# Recognizing an Edge of β-Strand: A Nanobody Against a DUF1805 Domain Protein

The target is a DUF1805 domain-containing protein from *Paenibacillus*.

Target sequence: MMQMVPYILDNGKTVIGVEVKLPKTTLLVWMTDKGYIMCGALDVELLNRDLAERGILAGRAVGVRTLEQLMEAPLESVTTHAEQIGIHVGMSGKDALLLLS

Starting nanobody, the first template, with both chains numbered sequentially: EVQLVESGGGLVQPGGSLRLSCAASGSTFNIHAMAWYRQAPGKGRELVAGIHRFAGSNYADSVKGRFTISRDNAKNTLYLQMNSLRPEDTAVYYCAFVGVDYGTIEVHEYWGQGTLVTVSS

Structure prediction before any mutation:
Amino acid sequence: MMQMVPYILDNGKTVIGVEVKLPKTTLLVWMTDKGYIMCGALDVELLNRDLAERGILAGRAVGVRTLEQLMEAPLESVTTHAEQIGIHVGMSGKDALLLLS
Amino acid sequence: EVQLVESGGGLVQPGGSLRLSCAASGSTFNIHAMAWYRQAPGKGRELVAGIHRFAGSNYADSVKGRFTISRDNAKNTLYLQMNSLRPEDTAVYYCAFVGVDYGTIEVHEYWGQGTLVTVSS
Repeated sequence: MMQMVPYILDNGKTVIGVEVKLPKTTLLVWMTDKGYIMCGALDVELLNRDLAERGILAGRAVGVRTLEQLMEAPLESVTTHAEQIGIHVGMSGKDALLLLS
Repeated sequence: EVQLVESGGGLVQPGGSLRLSCAASGSTFNIHAMAWYRQAPGKGRELVAGIHRFAGSNYADSVKGRFTISRDNAKNTLYLQMNSLRPEDTAVYYCAFVGVDYGTIEVHEYWGQGTLVTVSS
């Protein structure tokens, strides 16, 4: 089962959430034209190591089961390129999305 | 085709109240978020309040405690109750609806033409 959920940030920009309910797990992402934040399934090290030349702006939050939780949770890991625009570990998903919008 | 029409704007003194309405007509689909924006003369457009299916409502700091966003899904109508109005609330107020077309996997934004609110003594 999959849902696509727009959300209007405090800066008035719309971000897109995607929820995929799998057996015993839920995949979650909030995305913009510039990048995304995702649940614990995201392999941030692979993005930094193997895909570094793509310039991916992304972060990961762990322990989240809903799009609302992902929006509010602190990021546990971020790509190197995301750090270059001010996104850092410990930042809320919402604050990261503001920088990505 | 969705058309949004704002109403309820006007001239009001500081401390007064207005209730804005935004009526949607035409085919609507999967509306997930609705919002009020405003644009004061010489300034950019800013979010006033949003209402979301899963995340409740959010408000600009400048209007928290004074404005209330609400909706009536049966009438496809969005409201903004504006209390304790101040001169800095003077602006054209726009409503926006954000929907998802799952057939094309596209997000669609629909905008009204705006209604003027003037707060002046």

The structures and the outcomes below were all computed, by predicting each complex and scoring its binding interface; none was measured.

## V98T and E109D

After V98T and E109D, the predicted affinity for the target was lower, and the template stayed as it was. Both edits lie in the binder's CDR3. In the template, V98 rested against P6 and I8 of the target, while E109 made only loose contact with the target's T14. The variant's own pose was too uncertain to show new contacts. V98T probably contributed, since threonine puts a polar hydroxyl where a purely hydrophobic side chain had met P6 and I8.

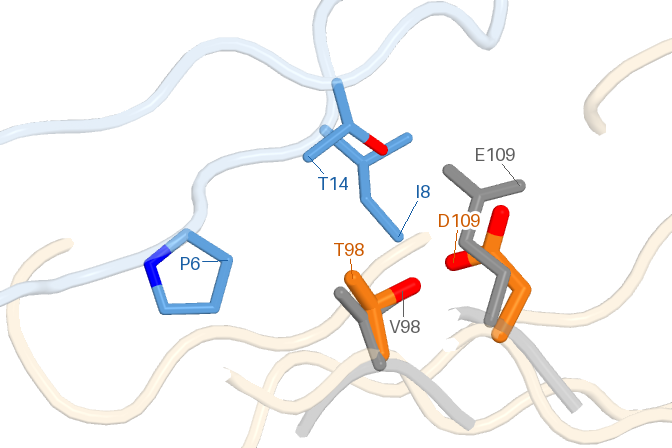
Binder edits V98T and E109D near target residues P6, I8 and T14, with the old side chains in gray, the new ones in orange and the target in blue. These views use one predicted model apiece and draw its polar contacts as dashes; the discussion ignores those that don't recur across predictions.

## H32L and F54S

For the H32L and F54S variant, binding to the target probably deteriorated, and the template was kept. H32, in CDR1, had sat against the target's P6, and F54, in CDR2, against its V5. No reliable pose was available for the variant. F54S removed an aromatic ring and left a small polar group facing V5, which may have cost hydrophobic contact. Leucine at 32 is itself hydrophobic, so its share of the loss is unclear.

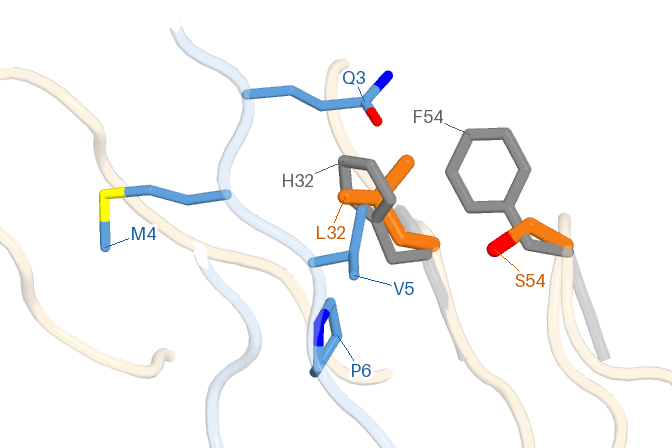
Binder edits H32L and F54S beside target residues Q3, M4, V5 and P6.

## H32Q and H52Y

The predicted effect of H32Q and H52Y on binding was strongly detrimental, so the template did not change. H32 had touched P6 of the target, and H52, in CDR2, had touched Y7 and I8. The modelled pose was not dependable enough to say where Q32 and Y52 went. Both new side chains can form hydrogen bonds, and neither is an obvious mismatch for this surface, so the contacts leave the size of the drop unexplained.

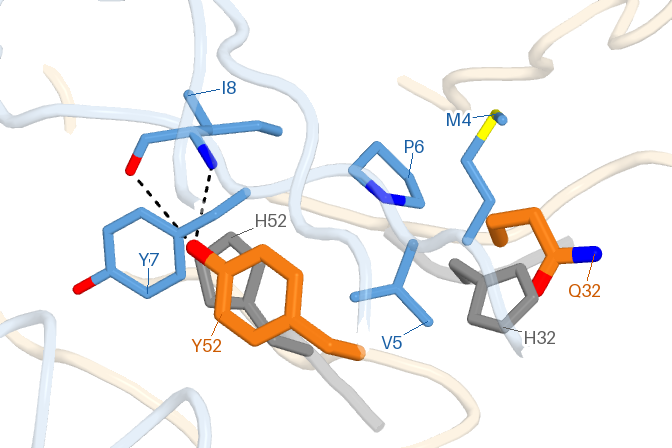
Binder edits H32Q and H52Y near target residues M4, V5, P6, Y7 and I8.

## N58R and V100L

The affinity flag for N58R with V100L pointed down, with a large predicted loss, and the template stood. In CDR2, the side chain of N58 had hydrogen-bonded to the backbone of the target's I8 and also to D10. In CDR3, V100 had lain against M4 and P6. The variant's contacts could not be read with confidence. Arginine's positive charge might have suited the negative D10, so its much greater length is the likelier problem at 58, though V100L could also have contributed.

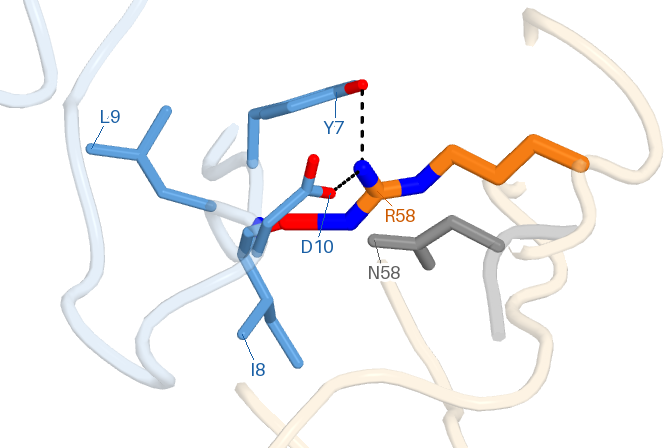
Binder edit N58R near target residues Y7, I8, L9 and D10.

## F54I and N58D

Per the model, F54I and N58D together probably impaired recognition of the target severely. The template was retained. F54 had covered the target's V5, and N58 had hydrogen-bonded to D10 and to the backbone of I8. What replaced these contacts is unknown, because the predicted pose was unclear. N58D is the easier edit to fault: it set a negative charge on the binder close to the negative D10, where repulsion would be expected.

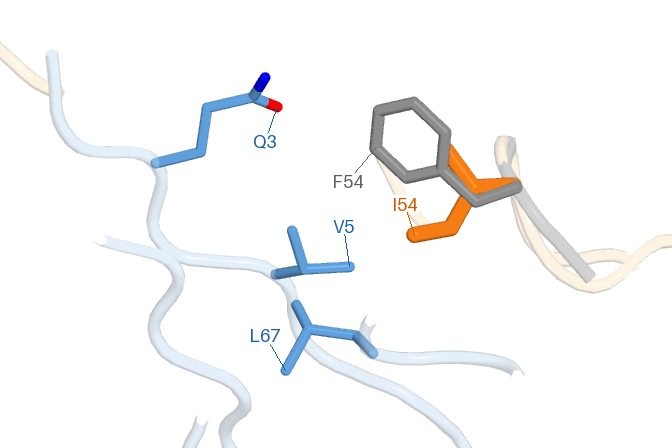
Binder edit F54I, laid onto the earlier design's pose, near target residues Q3, V5 and L67.

## V107A and E109A

After V107A and E109A, the predicted affinity for the target was much lower, and the template was not replaced. V107, in CDR3, had made hydrophobic contact with the target's I16, and E109 had only brushed T14. The new pose could not be trusted in detail. Alanine is smaller than valine, so V107A probably gave up some of the contact with I16. E109A also removed a charge, and its effect was not separated.

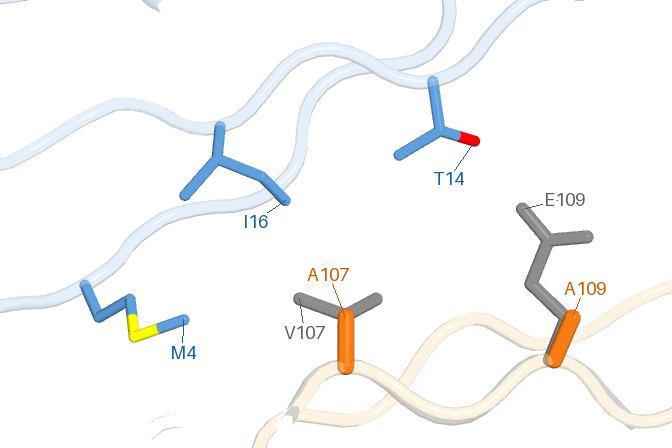
Binder edits V107A and E109A, laid onto the earlier design's pose, near target residues M4, T14 and I16.

## H32Q and A55L

For the H32Q and A55L variant, binding to the target probably improved, and it became the new template. The side chain of Q32 hydrogen-bonded to the backbone of the target's M4 while still resting on P6. In CDR2, A55 had made slight contact with Y7 and E68; L55 lay firmly against Y7, W30 and E68. H52 gained a hydrogen bond to the backbone of P6 but left I8, and F54 lost its contact with V5. The larger hydrophobic side chain at 55 and the new polar contact at 32 both offer plausible reasons, and neither was tested alone.

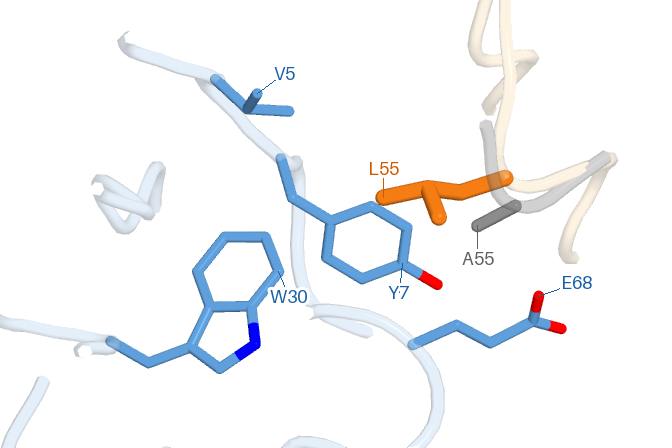
Binder edit A55L near target residues V5, Y7, W30 and E68.

## Q32F and V98H

The predicted effect of Q32F and V98H on binding was strongly detrimental, and the template was kept. In the template, Q32 had bonded to the backbone of the target's M4 and touched P6, while V98 had touched P6 and I8. The variant gave no pose firm enough for comparison. Phenylalanine cannot replace the hydrogen bond made by the glutamine side chain, and histidine is more polar than valine beside P6 and I8. Either change could have hurt.

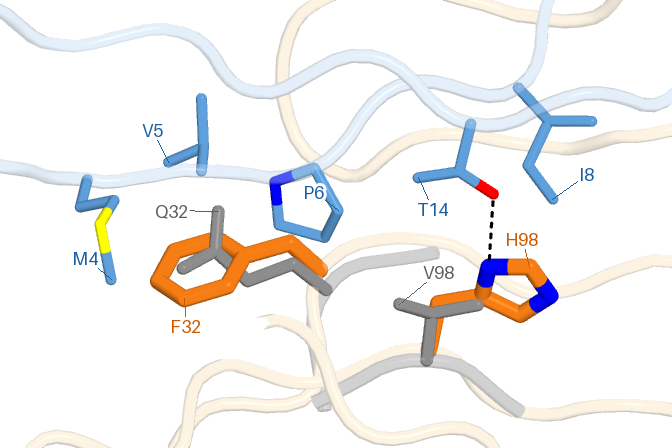
Binder edits Q32F and V98H near target residues M4, V5, P6, I8 and T14.

## L55R and E109Q

The affinity flag for L55R with E109Q was down, again by a large predicted margin, and the template remained in place. L55 had been in contact with Y7, W30 and E68 of the target, and E109 had hydrogen-bonded to T14. The new contacts were not resolved. Arginine could in principle have paired with the negative E68, yet the prediction was poor. Losing leucine's hydrophobic contact with Y7 and W30 may have mattered more, although E109Q changed at the same time.

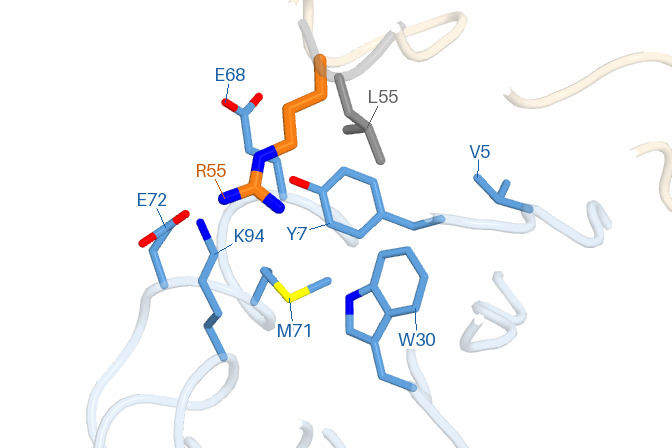
Binder edit L55R, laid onto the earlier design's pose, near target residues V5, Y7, W30, E68, M71, E72 and K94.

## H52L and V107M

Per the model, H52L and V107M probably impaired recognition of the target by a wide margin, so the template was unchanged. The side chain of H52 had hydrogen-bonded to the backbone of the target's P6 and rested on Y7. V107 had contacted I16. The variant's placement on the target was uncertain. Leucine has no side-chain group able to form a hydrogen bond, which may explain part of the loss. The larger methionine at 107 may account for another part.

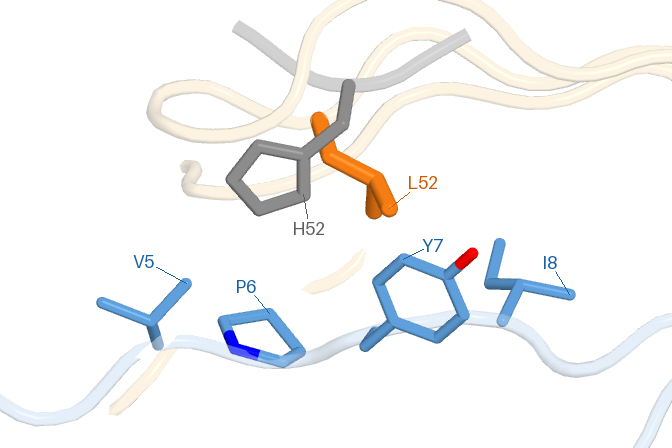
Binder edit H52L near target residues V5, P6, Y7 and I8.

## N58D and I105V

After N58D and I105V, the predicted affinity for the target was much lower, and the template held. N58 had bonded to D10 and to the backbone of I8 in the target, while I105, in CDR3, had lain against M4. The contacts made after the edits could not be established. N58D again brought a negative charge toward the target's D10, a likely source of repulsion. I105V was the milder change, exchanging one branched hydrophobic side chain for a slightly smaller one.

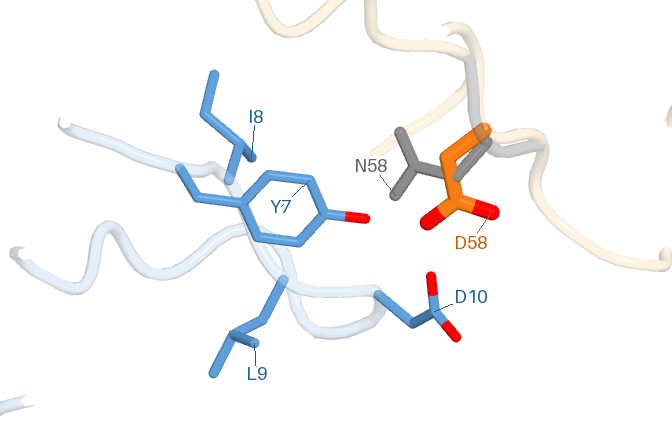
Binder edit N58D, laid onto the earlier design's pose, near target residues Y7, I8, L9 and D10.

## Q32L and L55I

For the Q32L and L55I variant, binding to the target probably deteriorated sharply, and the template was not changed. Q32 had supplied a hydrogen bond to the backbone of the target's M4 and contact with P6, and L55 had touched Y7, W30 and E68. The variant's interface was too poorly defined to describe. Q32L removed the polar group behind that hydrogen bond, which probably counted against it. L55I kept the hydrophobic character and altered only the shape, so its role is harder to judge.

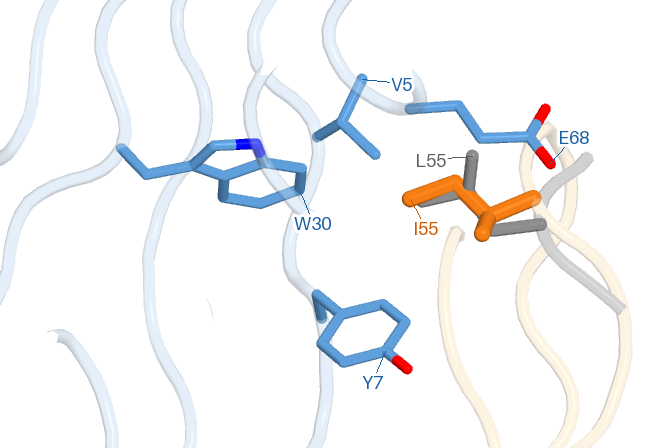
Binder edit L55I near target residues V5, Y7, W30 and E68.

## N58Q and Y102D

The predicted effect of N58Q and Y102D on binding was strongly detrimental, leaving the template as before. N58 had bonded to the target's D10 and the backbone of I8. In CDR3, Y102 had bonded to the backbone of M4 and lain against its side chain. Their replacements could not be placed reliably. Y102D exchanged an aromatic ring for a small charged group beside the hydrophobic M4, a probable cost. N58Q kept the same amide group on a longer side chain, and its share is unknown.

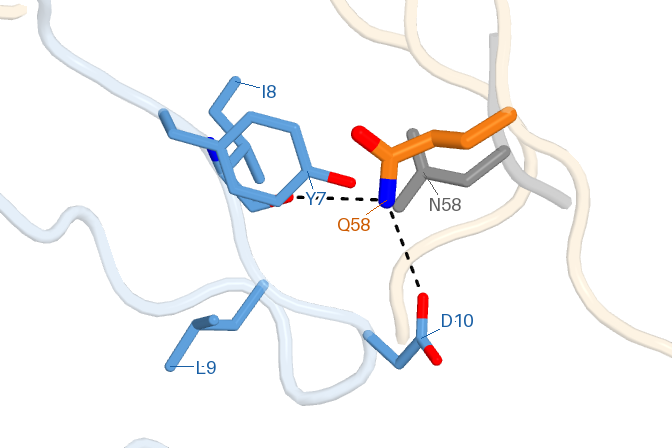
Binder edit N58Q near target residues Y7, I8, L9 and D10.

## A35G and V98L

The affinity flag for A35G with V98L was down, a plain predicted loss, and the template stayed. Here the new contacts could be read. Residue 35, in CDR1, made slight contact with the target's I8 both before and after. L98 kept the contacts V98 had made with P6 and I8 and added T14, and V107 gained P6. The interface therefore looked fuller while the prediction worsened, and the contacts do not explain why.

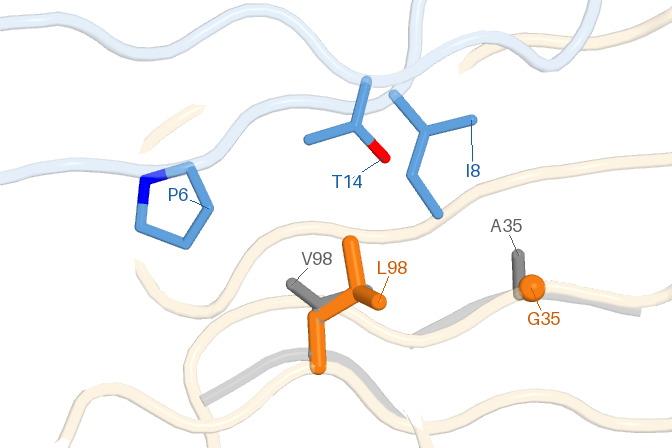
Binder edits A35G and V98L near target residues P6, I8 and T14.

## H52Y and I105V

Per the model, H52Y and I105V together probably enhanced recognition of the target, and the variant became the template. H52 had touched Y7 and bonded to the backbone of P6. Y52 touched Y7 and I8, and its side chain bonded to the backbone of I8 instead. V105 kept the contact with M4, and N58 gained a hydrogen bond to Y7. There were losses too: A33 left I8, Y37 left G12 and L47 left D10. Tyrosine's larger aromatic side chain, still able to hydrogen-bond, probably suited this patch, though I105V was not separated from it.

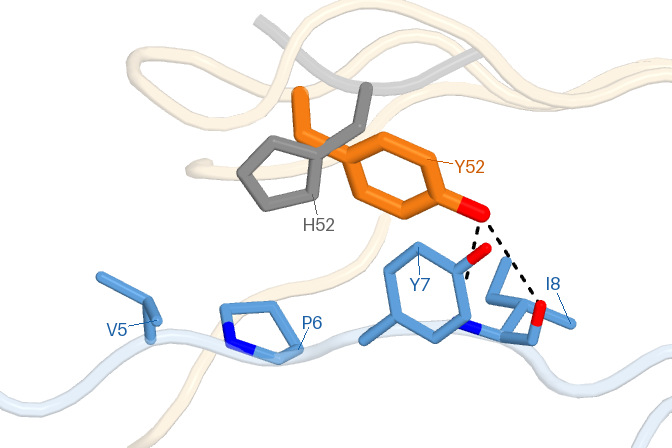
Binder edit H52Y near target residues V5, P6, Y7 and I8.

## V100T and Y102P

After V100T and Y102P, the predicted affinity for the target was much lower, so the template was retained. V100 had touched M4, V5, P6 and I16 of the target; T100 kept only P6. Y102 had contacted Q3 and M4 and bonded to the backbone of M4; P102 held no lasting contact. V107 also lost T14. F54 gained contact with Q3 and V5, which evidently did not compensate. The loss of hydrophobic and aromatic contact in CDR3 is the likely reason, shared between the two edits.

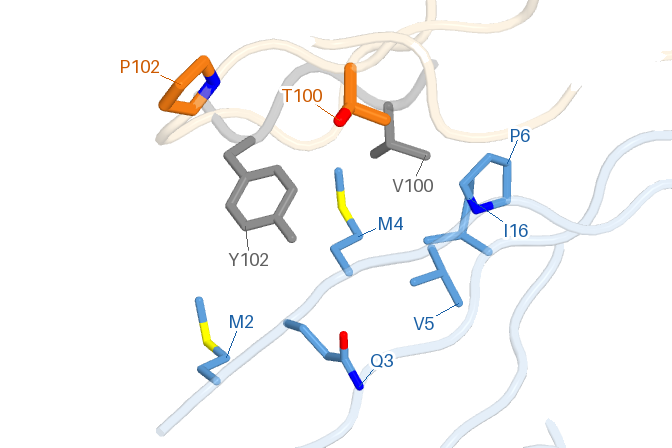
Binder edits V100T and Y102P near target residues M2, Q3, M4, V5, P6 and I16.

## V98I and E106K

For the V98I and E106K variant, binding to the target probably improved, and it replaced the template. V98 had been touching only P6 of the target; I98 touched both P6 and I8. E106, also in CDR3, had made no lasting contact, and K106 came only lightly against I16. In the framework, Y37 regained G12. Isoleucine's slightly larger hydrophobic side chain probably helped, but the contribution of E106K remains open.

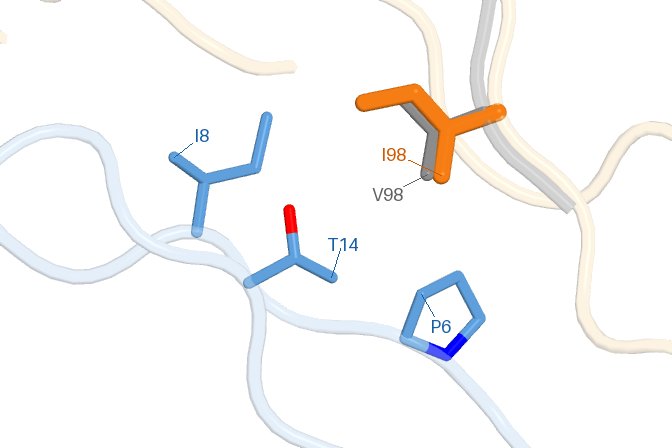
Binder edit V98I near target residues P6, I8 and T14.

## Q32M and V107F

The predicted effect of Q32M and V107F on binding was strongly detrimental, and the template was kept. M32 touched V5 and P6 of the target but lost the hydrogen bond Q32 had made to the backbone of M4. F107 spread from T14 and I16 to M4, V5 and P6 as well. Meanwhile V100 lost P6 and I16, and Y37 lost G12. The bulk of phenylalanine may have displaced its neighbours, so that wider contact at one position came at the expense of others.

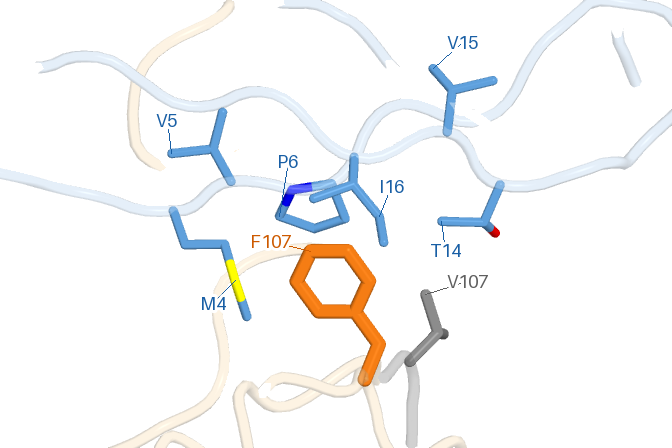
Binder edits Q32M and V107F near target residues M4, V5, P6, T14, V15 and I16.

## Y102G and T104V

The affinity flag for Y102G with T104V was down, a plain predicted loss, and the template stood. Y102 had touched M2, Q3 and M4 of the target and bonded to the backbone of M4. G102 kept only a slight contact with M4. Residue 104, in CDR3, had no lasting contact before or after. The loss therefore probably came mostly from Y102G, which removed the whole aromatic side chain.

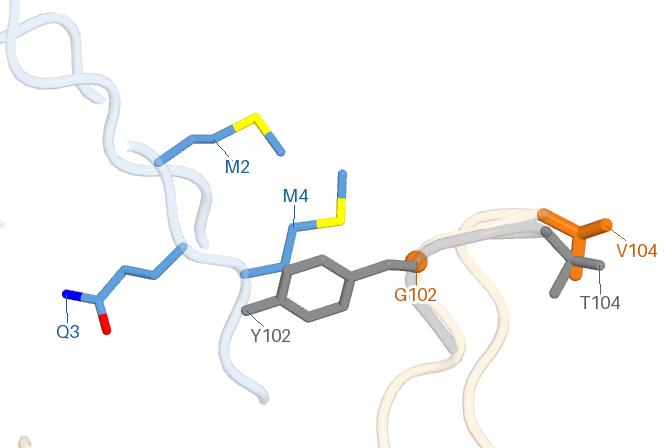
Binder edits Y102G and T104V near target residues M2, Q3 and M4.

## The final design

The best design was the template carrying H32Q, A55L, H52Y, I105V, V98I and E106K. Its predicted binding was far better than that of the starting nanobody.

Final nanobody sequence: EVQLVESGGGLVQPGGSLRLSCAASGSTFNIQAMAWYRQAPGKGRELVAGIYRFLGSNYADSVKGRFTISRDNAKNTLYLQMNSLRPEDTAVYYCAFIGVDYGTVKVHEYWGQGTLVTVSS

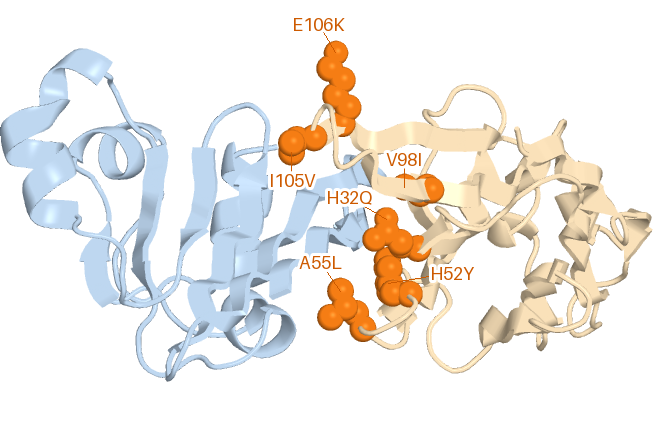
The whole final complex, with the target in pale blue, the binder in pale orange and the side chains that differ from the start as orange spheres.

## What this target wants from a binder

The modelled site is mainly a strand, M2 to L9, with G12, T14, I16 and W30 nearby. It offers hydrophobic side chains together with backbone groups open to hydrogen bonds, and the predictions favor a binder that uses both.

In CDR3, they favor medium-sized hydrophobic side chains. Isoleucine at 98 faces P6 and I8; threonine, histidine and leucine there all came in less favorable pairs. Valine at 100 and 107 outlasted every replacement tried, smaller, larger or more polar, though always with a second edit present. Valine at 105 is acceptable against M4. Tyrosine at 102 is the clearest case for an aromatic residue: aspartate, proline and glycine all accompanied losses, and the glycine variant points most directly to the tyrosine itself.

In CDR1 and CDR2, polar groups matter as well. Glutamine at 32 can reach the backbone of M4, and hydrophobic replacements for it came with losses. Asparagine at 58 serves I8, Y7 and, in earlier templates, D10; arginine, aspartate and glutamine all fared poorly in its place, so both its size and its lack of charge seem to matter. Leucine at 55 suits Y7 and W30 better than arginine or isoleucine appeared to.

Context matters too. Tyrosine at 52 accompanied a large loss beside H32Q in the starting design, yet a gain once Q32 and L55 were in place and I105V came with it. An edit that fails in one template may deserve another test in a later one.

The predictions advise against adding negative charge near D10, removing the aromatic ring at 102, or enlarging side chains simply to gain contacts. L98 and F107 both touched more of the target, and both belonged to variants predicted to bind less well. Since every variant carried two edits, these lessons are best held as working expectations until single edits, and experiments, have tested them.